The target is the hydrogenase maturation factor HypA from a Calditrichota bacterium, and the binder is a nanobody of 126 residues. All structures here are computed, and every effect on binding is an estimate that no experiment has checked.

Target sequence: MHEMSIAMNILDIVERTAQVNGAAAVKDIFIDVGALAGVMIPSLEFGLEVAKRNTRARLAAIHIREIEGRGRCPTCGGTFPMGFYIEPCPQCEDSYLSMTSGNELRVREIEVEKN

Starting design: QVQLQESGGGLVMTGGSLRLSCAVSGRTFSVDIIAWFRQAPGKEREFVSGMLWNLDVPYSADSVKDRFTISRDKTKNTVYLQMNSLKPEDTAVYYCAAGSLLSGGGLSEPSAYDYWGQGTQVTVSS

Structure prediction before any mutation:
Amino acid sequence: MHEMSIAMNILDIVERTAQVNGAAAVKDIFIDVGALAGVMIPSLEFGLEVAKRNTRARLAAIHIREIEGRGRCPTCGGTFPMGFYIEPCPQCEDSYLSMTSGNELRVREIEVEKN
Amino acid sequence: QVQLQESGGGLVMTGGSLRLSCAVSGRTFSVDIIAWFRQAPGKEREFVSGMLWNLDVPYSADSVKDRFTISRDKTKNTVYLQMNSLKPEDTAVYYCAAGSLLSGGGLSEPSAYDYWGQGTQVTVSS
């Protein structure tokens, strides 16, 4: 499972961060996922719930924010919502959008409890 | 696309220190992880130290965690590797690499990283 592998990598980093900072627990994990990233958010949530179990993040709340796909037309310069990797410009014939956002997966913030 | 430029390598005596730099340019909004790898002659490329780009959260190989520190300066889009207490076994070409958590590959595996610099030589002499 690709999402499980991603989740395990995230929690390895989260646990190391908590340990280095001497934190008793992790309260919240905030994640940004691009709409065009090819990640099923429910699968990632499940993977994170599993991966956090035997860690200082076992009780952490998981917060996932989806980032809109957007693209720019090289012909007209306009920016538009982008729902697919290959998407025509809604204003130009024979032009395709160049993605400017929506392929992210990022741990935005980790909030901890001090000892 | 992402471009990486290493600098700061050189010759140093055992016990000495070096600070490597990696300038990151291009579409940095898609980079989530950045790491240092090294390759000694006749060996496979090995993980040294990495971090999450936006959180400044480090991760290092056990063999160097007490001696090497990764850090970054977001205002300069630059990542650093501070190498202290250098040993002859640290002699290698050091590479900066960038990738995405989307790969799902292990963070210590080269396959998790899509972009690579040209490398900088570090030589530790007796």

Residues are numbered sequentially along each chain, without an antibody numbering scheme. The nanobody sits across a target helix, running from His2 to Val20, and a neighbouring strand, from Leu105 to Ile110. In CDR1, Phe29 rests against target Thr100 and Asp32 forms a salt bridge with target Arg106. CDR2 spans helix and strand, while CDR3 reaches target His2, Asn9, Ile13, Ala37 and Leu105.

## Variant 1: Leu55Pro/Val57Ala

In the binder's CDR2, Leu55 lies against target Val107 and Ile110, and Val57 against target Ile13 and Thr17. With Leu55Pro/Val57Ala, this is likely a far poorer binder than the running best, here the starting design. The model cannot place it with confidence. Both substitutions reduce hydrophobic reach and proline constrains the backbone, so either could be responsible.

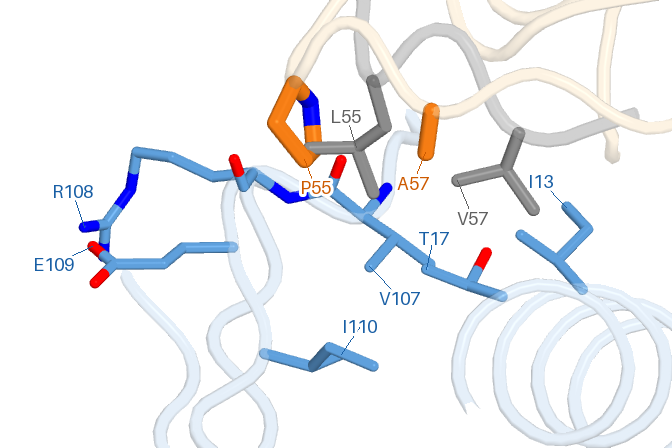
Leu55Pro/Val57Ala near target Ile13, Thr17, Val107 and Ile110, with old side chains gray, new ones orange and target residues blue. The close-ups each come from a single predicted structure, whose polar contacts are dashed; the text follows the consensus of the predictions, so the two can differ.

## Variant 2: Leu52Ile/Leu102Ser

Binder Leu52 touches target Ile13. Binder Leu102, in CDR3, covers target Ala37 and Leu105 and hydrogen-bonds through the backbone to His2. With Leu52Ile/Leu102Ser in place, the binder appears to outbind the running best, and both are carried forward.

Ile52 still meets Ile13, and Ser102 keeps the backbone bond but gives up the packing. Elsewhere, binder Val57 gains target Arg16 and binder Leu107 loses target Asn9. These contacts do not readily explain the gain or assign it to either substitution.

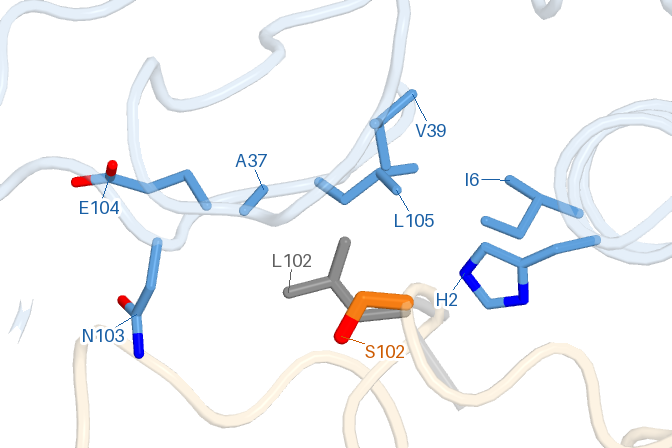
Leu102Ser beside target His2, Ala37 and Leu105.

## Variant 3: Asp32Met

Binder Asp32 pairs its charge with target Arg106. Per the model, Asp32Met probably impairs recognition of the target severely. No reliable complex emerges. A long, nonpolar side chain may be a poor fit beside an arginine and the polar backbone of the strand.

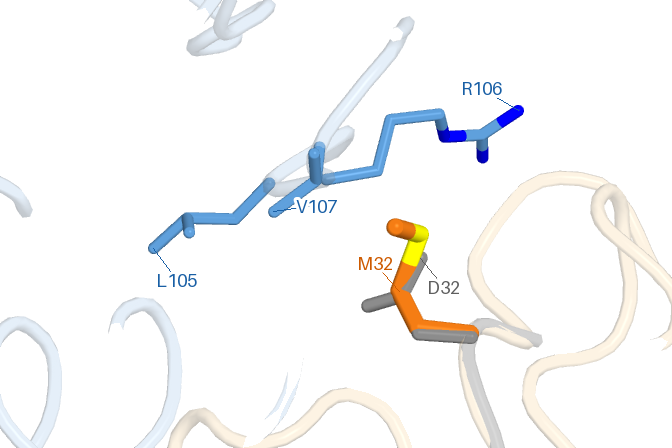
Asp32Met, laid onto the earlier design's pose, near target Leu105, Arg106 and Val107.

## Variant 4: Phe29Asn/Gly106Val

In the running best, binder Phe29 lies against target Met99 and Thr100, with a backbone hydrogen bond to Arg106. Binder Gly106 only grazes target Asn9. According to the structural model, Phe29Asn/Gly106Val greatly decreases binding. The variant's position is uncertain. Losing the aromatic surface could account for this, as could stiffening a glycine-rich loop with valine.

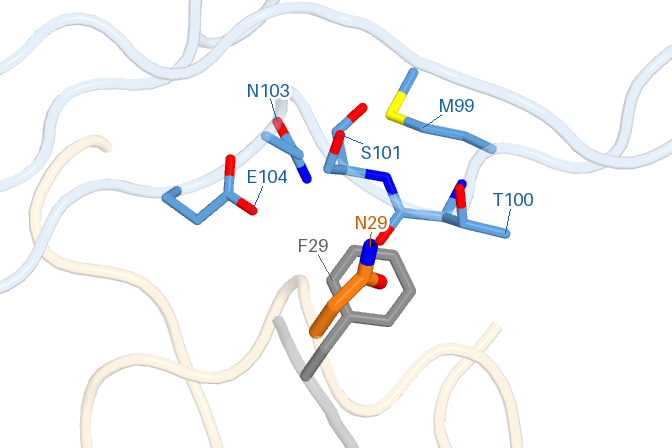
Phe29Asn near target Met99, Thr100, Ser101 and Glu104.

## Variant 5: Gly104Ser/Leu107Ala

Within CDR3, Gly104 makes a backbone hydrogen bond to target Asn9, and Leu107 leans on target Asp12. As a result of Gly104Ser/Leu107Ala, predicted affinity falls steeply. The model finds no convincing arrangement. Alanine may be too short to reach the helix, and serine may restrict the loop's turn.

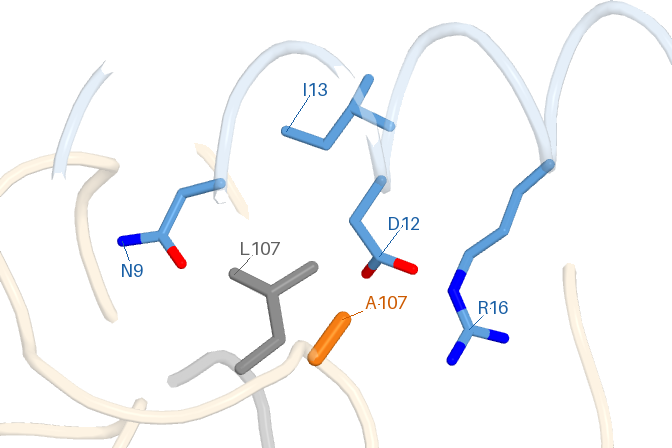
Leu107Ala facing target Asn9, Asp12, Ile13 and Arg16.

## Variant 6: Gly104Ser/Gly105Thr

Binder Gly104 and Gly105 both form backbone hydrogen bonds with target Asn9. Gly104Ser/Gly105Thr likely makes a poorer binder than the running best.

Thr105 keeps its bond, but Ser104 only brushes target Ser5 and Asn9. Binder Ser103 picks up a backbone bond to Asn9, while binder Ser102 loses its bond to target His2 and binder Phe29 loses target Met99. This suggests that the loop shifts to accommodate the new side chains, at a cost to contacts elsewhere.

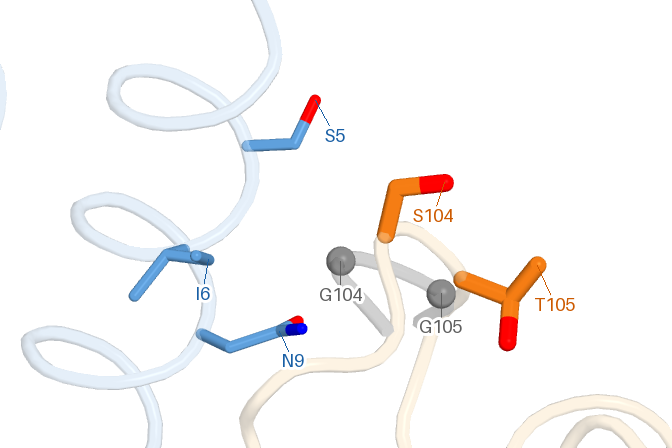
Gly104Ser/Gly105Thr beside target Ser5, Ile6 and Asn9.

## Variant 7: Ser102Asp/Gly104Tyr

Binder Ser102 and Gly104 make backbone hydrogen bonds to target His2 and Asn9, respectively. With Ser102Asp/Gly104Tyr in place, the binder appears to fall far short of the running best. It cannot be positioned reliably. Aspartate would bring a charge near the nonpolar target residues Ala37 and Leu105, and tyrosine may crowd the helix.

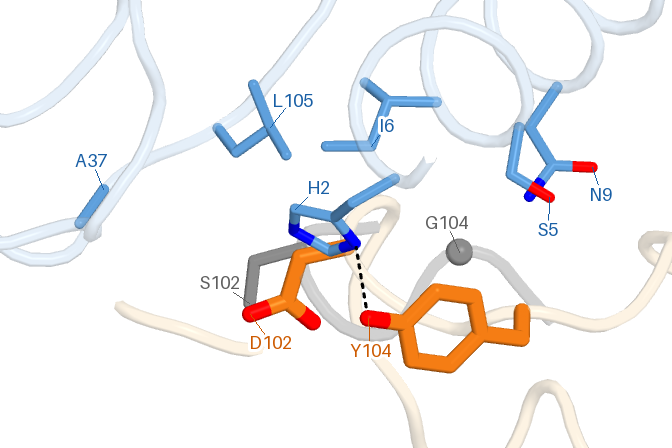
Ser102Asp/Gly104Tyr near target His2, Ser5, Asn9, Ala37 and Leu105.

## Variant 8: Tyr59Asp

Binder Tyr59, in CDR2, lies against target Arg16. Per the model, Tyr59Asp probably does serious harm to recognition. The complex is left unresolved. Although aspartate complements the arginine's charge, an aromatic ring offers a broad face to its long side chain and guanidinium group, which may matter more here.

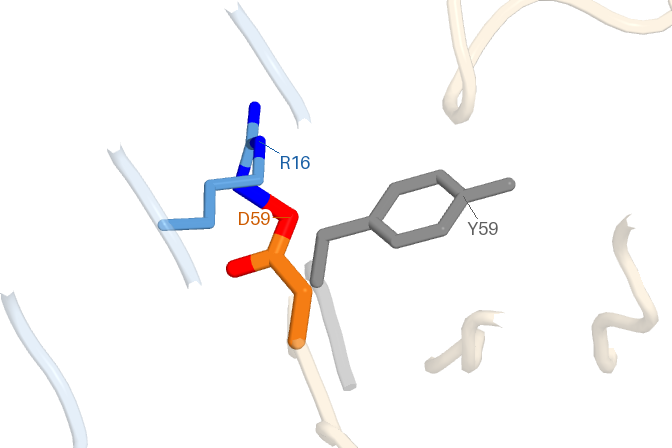
Tyr59Asp beside target Arg16.

## Variant 9: Asp32Ser/Leu55Met

Binder Asp32 holds the salt bridge to target Arg106, and binder Leu55 now touches target Val107. According to the structural model, Asp32Ser/Leu55Met increases binding, and this variant becomes the running best.

Ser32 hydrogen-bonds to the backbone of target Leu105, and Met55 spans target Thr17 and Val107. Binder Phe29, Asn54 and Leu107 gain contact with target Glu104, Arg106 and Asn9, respectively, though binder Gly104 loses its bond to Asn9. The salt bridge is evidently dispensable. Given variant 3, position 32 may favor a short polar residue, and flexible methionine may suit the space between helix and strand. Their separate contributions are unknown.

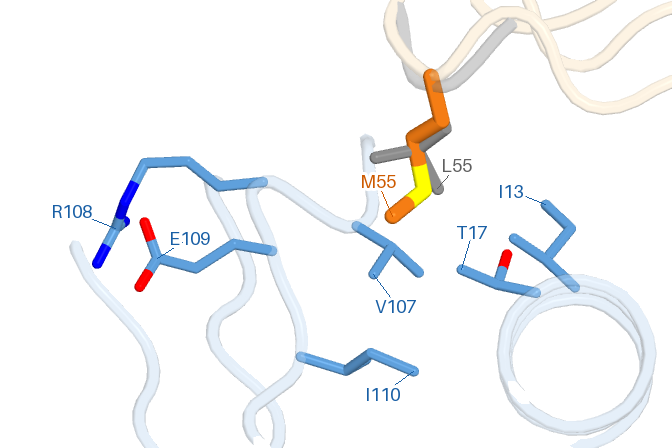
Leu55Met among target Ile13, Thr17, Val107 and Ile110.

## Variant 10: Ile52Leu/Met55Phe

Binder Ile52 contacts target Ile13, while binder Met55 bridges target Thr17 and Val107. As a result of Ile52Leu/Met55Phe, expected affinity drops sharply.

Leu52 still meets Ile13, and Phe55 spreads over target Ile13, Thr17, Val107, Arg108 and Glu109. The wider contact does not explain the loss. The rigid ring may fit awkwardly, or the return to leucine may undo a benefit from variant 2.

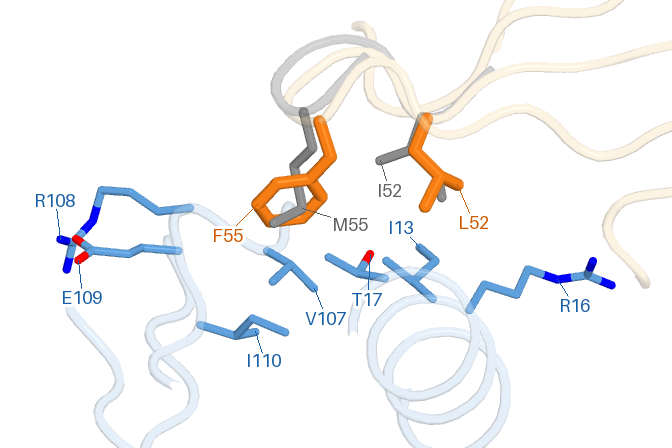
Ile52Leu/Met55Phe near target Ile13, Thr17, Val107, Arg108 and Glu109.

## Variant 11: Leu107Gly

Binder Leu107 rests against target Asn9 and Asp12. Leu107Gly likely gives a much poorer binder than the running best. The model settles on no dependable placement. Because this substitution comes alone, it shows that the position matters: the leucine probably braces CDR3 against the helix, whereas glycine removes that support and loosens the loop.

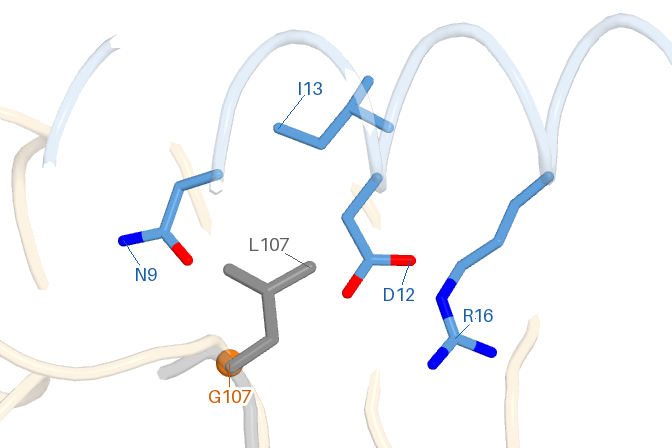
Leu107Gly, laid onto the earlier design's pose, near target Asn9, Asp12, Ile13 and Arg16.

## Variant 12: Ser102Leu

Binder Ser102 now makes only glancing contact with target His2, Ile6, Ala37 and Leu105. With Ser102Leu in place, the binder appears to outbind the running best, and the substitution is kept.

The restored leucine covers Ala37 and Leu105 and regains the backbone bond to His2. Binder Gly104 also recovers its bond to target Asn9. Filling this nonpolar patch probably seats the whole loop. In hindsight, Leu52Ile may have driven the gain in variant 2, although the surrounding sequence has since changed.

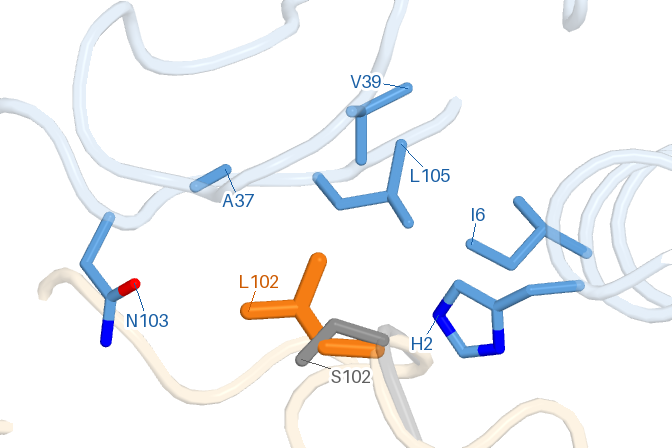
Ser102Leu beside target His2, Ile6, Ala37 and Leu105.

## Variant 13: Phe29Leu/Leu102Phe

Binder Phe29 spreads across target Met99, Thr100, Ser101 and Glu104, with its backbone bond to Arg106. Binder Leu102 covers target Ala37 and Leu105 and bonds to His2. Per the model, Phe29Leu/Leu102Phe probably weakens recognition greatly.

Leu29 retains only Thr100 and the backbone bond. Phe102 keeps its packing but loses the bond to His2, and binder Gly104 loses its bond to target Asn9. Leucine may be too small for the first site, and phenylalanine too bulky for the second.

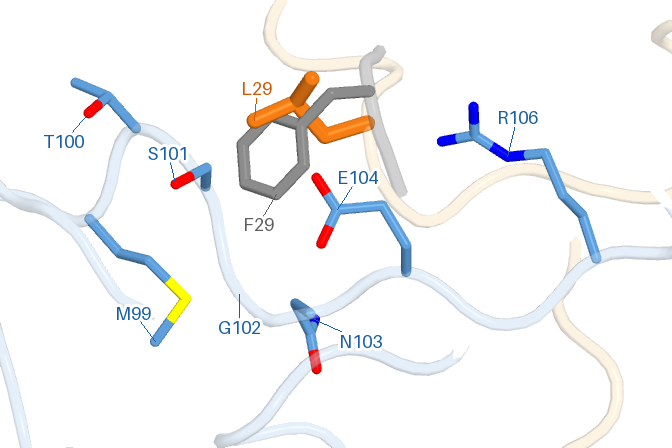
Phe29Leu near target Met99, Thr100, Ser101, Glu104 and Arg106.

## Variant 14: Leu102Trp/Gly104Ala

Binder Leu102 sits against target Ala37 and Leu105 and bonds to His2, while binder Gly104 bonds to target Asn9. According to the structural model, Leu102Trp/Gly104Ala strongly decreases binding.

Trp102 touches target Ala37, Asn103 and Leu105, and Ala104 just skims target Ser5. Both backbone bonds are gone. As in variant 13, a large ring may push the loop off the helix, though the added methyl group at 104 could also contribute.

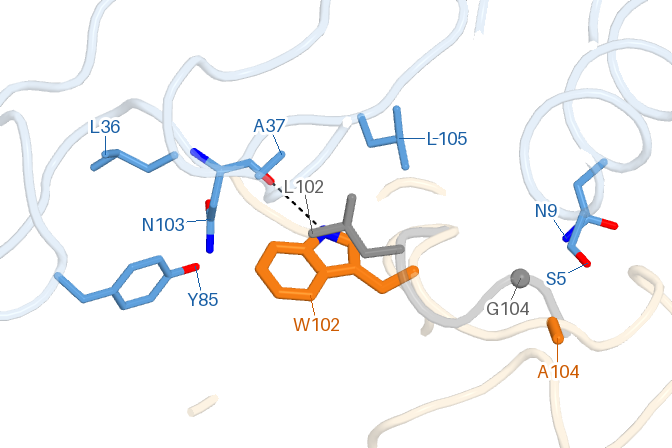
Leu102Trp/Gly104Ala near target Ser5, Asn9, Ala37, Asn103 and Leu105.

## Variant 15: Arg27Lys/Tyr59Asp

Binder Arg27, in CDR1, has marginal contact with target Met99, and binder Tyr59 lies against target Arg16. As a result of Arg27Lys/Tyr59Asp, modelled affinity decreases markedly.

Lys27 remains peripheral, near target Ser98 and Met99, and Asp59 forms a salt bridge with Arg16. Binder Met55 gains target Ile110, while binder Leu107 loses target Asp12. Since Tyr59Asp also fares badly alone, it is the likelier cause: the charge pair apparently cannot replace the ring.

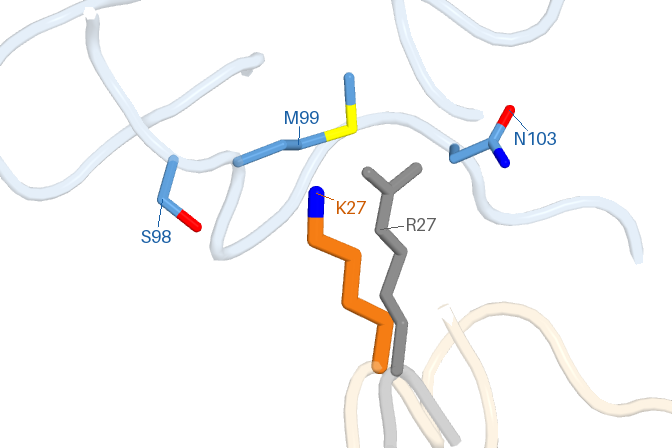
Arg27Lys near target Ser98, Met99 and Asn103.

## Variant 16: Asn54Leu/Leu107Asn

Binder Asn54 lies against target Arg106 and hydrogen-bonds to the backbone of target Val107. Binder Leu107 contacts target Asn9 and Asp12. Asn54Leu/Leu107Asn likely yields a far poorer binder than the running best. No trustworthy complex is predicted. A leucine side chain cannot hydrogen-bond to the strand, and asparagine at 107 offers less nonpolar surface to the helix. Either loss may be enough.

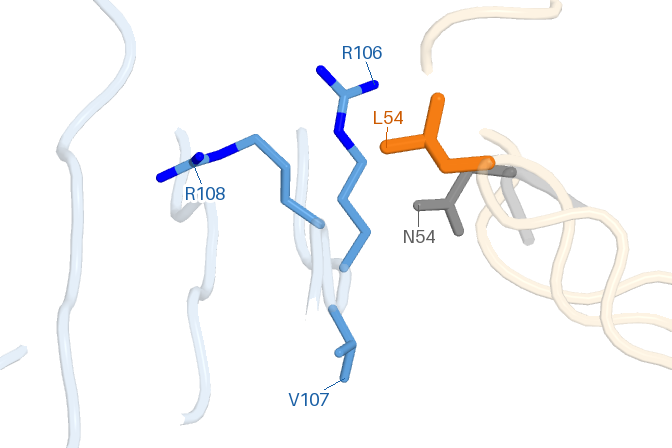
Asn54Leu beside target Arg106, Val107 and Arg108.

## The final design

The best design overall is variant 12, which differs from the start by Asp32Ser/Leu52Ile/Leu55Met. It is predicted to bind far better than the starting design, and its interface is modelled with confidence.

Final sequence: QVQLQESGGGLVMTGGSLRLSCAVSGRTFSVSIIAWFRQAPGKEREFVSGMIWNMDVPYSADSVKDRFTISRDKTKNTVYLQMNSLKPEDTAVYYCAAGSLLSGGGLSEPSAYDYWGQGTQVTVSS

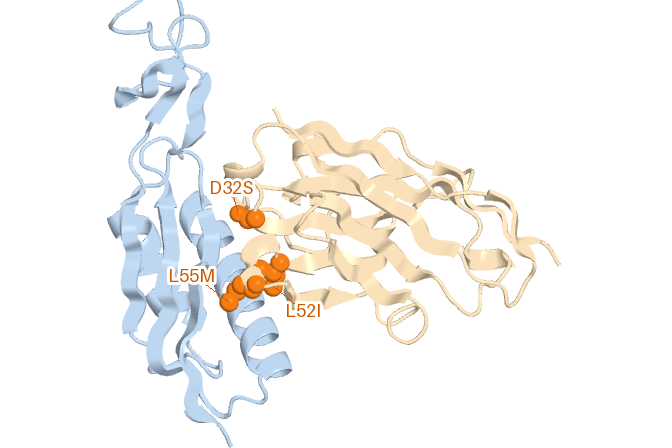
The whole final complex, with the target pale blue, the binder pale orange and the side chains that differ from the start as orange spheres.

## What this target wants

Along the target strand, the predictions favor short polar side chains that bond to its backbone: binder Ser32 to target Leu105, and binder Asn54 to target Val107. They favor aromatic rings at binder position 29, over target Met99 to Ser101 and Glu104, and at position 59, against target Arg16. Aliphatic or flexible nonpolar residues suit the helix and its boundary with the strand: binder Ile52 on target Ile13, Met55 on target Thr17, Val107 and Glu109, and Val57 on target Arg16 and Thr17.

In CDR3, they favor binder Leu102 over target Ala37 and Leu105, binder Leu107 against target Asn9 and Asp12, and glycines at 104 and 105 for backbone bonding to Asn9. Binder Leu101 also covers target Ile13 and Leu105, but is never varied.

The clearest things to avoid, each tested alone, are methionine at binder position 32, aspartate at 59, serine at 102 and glycine at 107. Paired substitutions also argue, less directly, against rings at 55 or 102, proline at 55, smaller residues at 29, leucine at 54 and any side chain at 104. For this target, the predictions favor a close fit that preserves backbone hydrogen bonds over extra bulk or a new charge pair.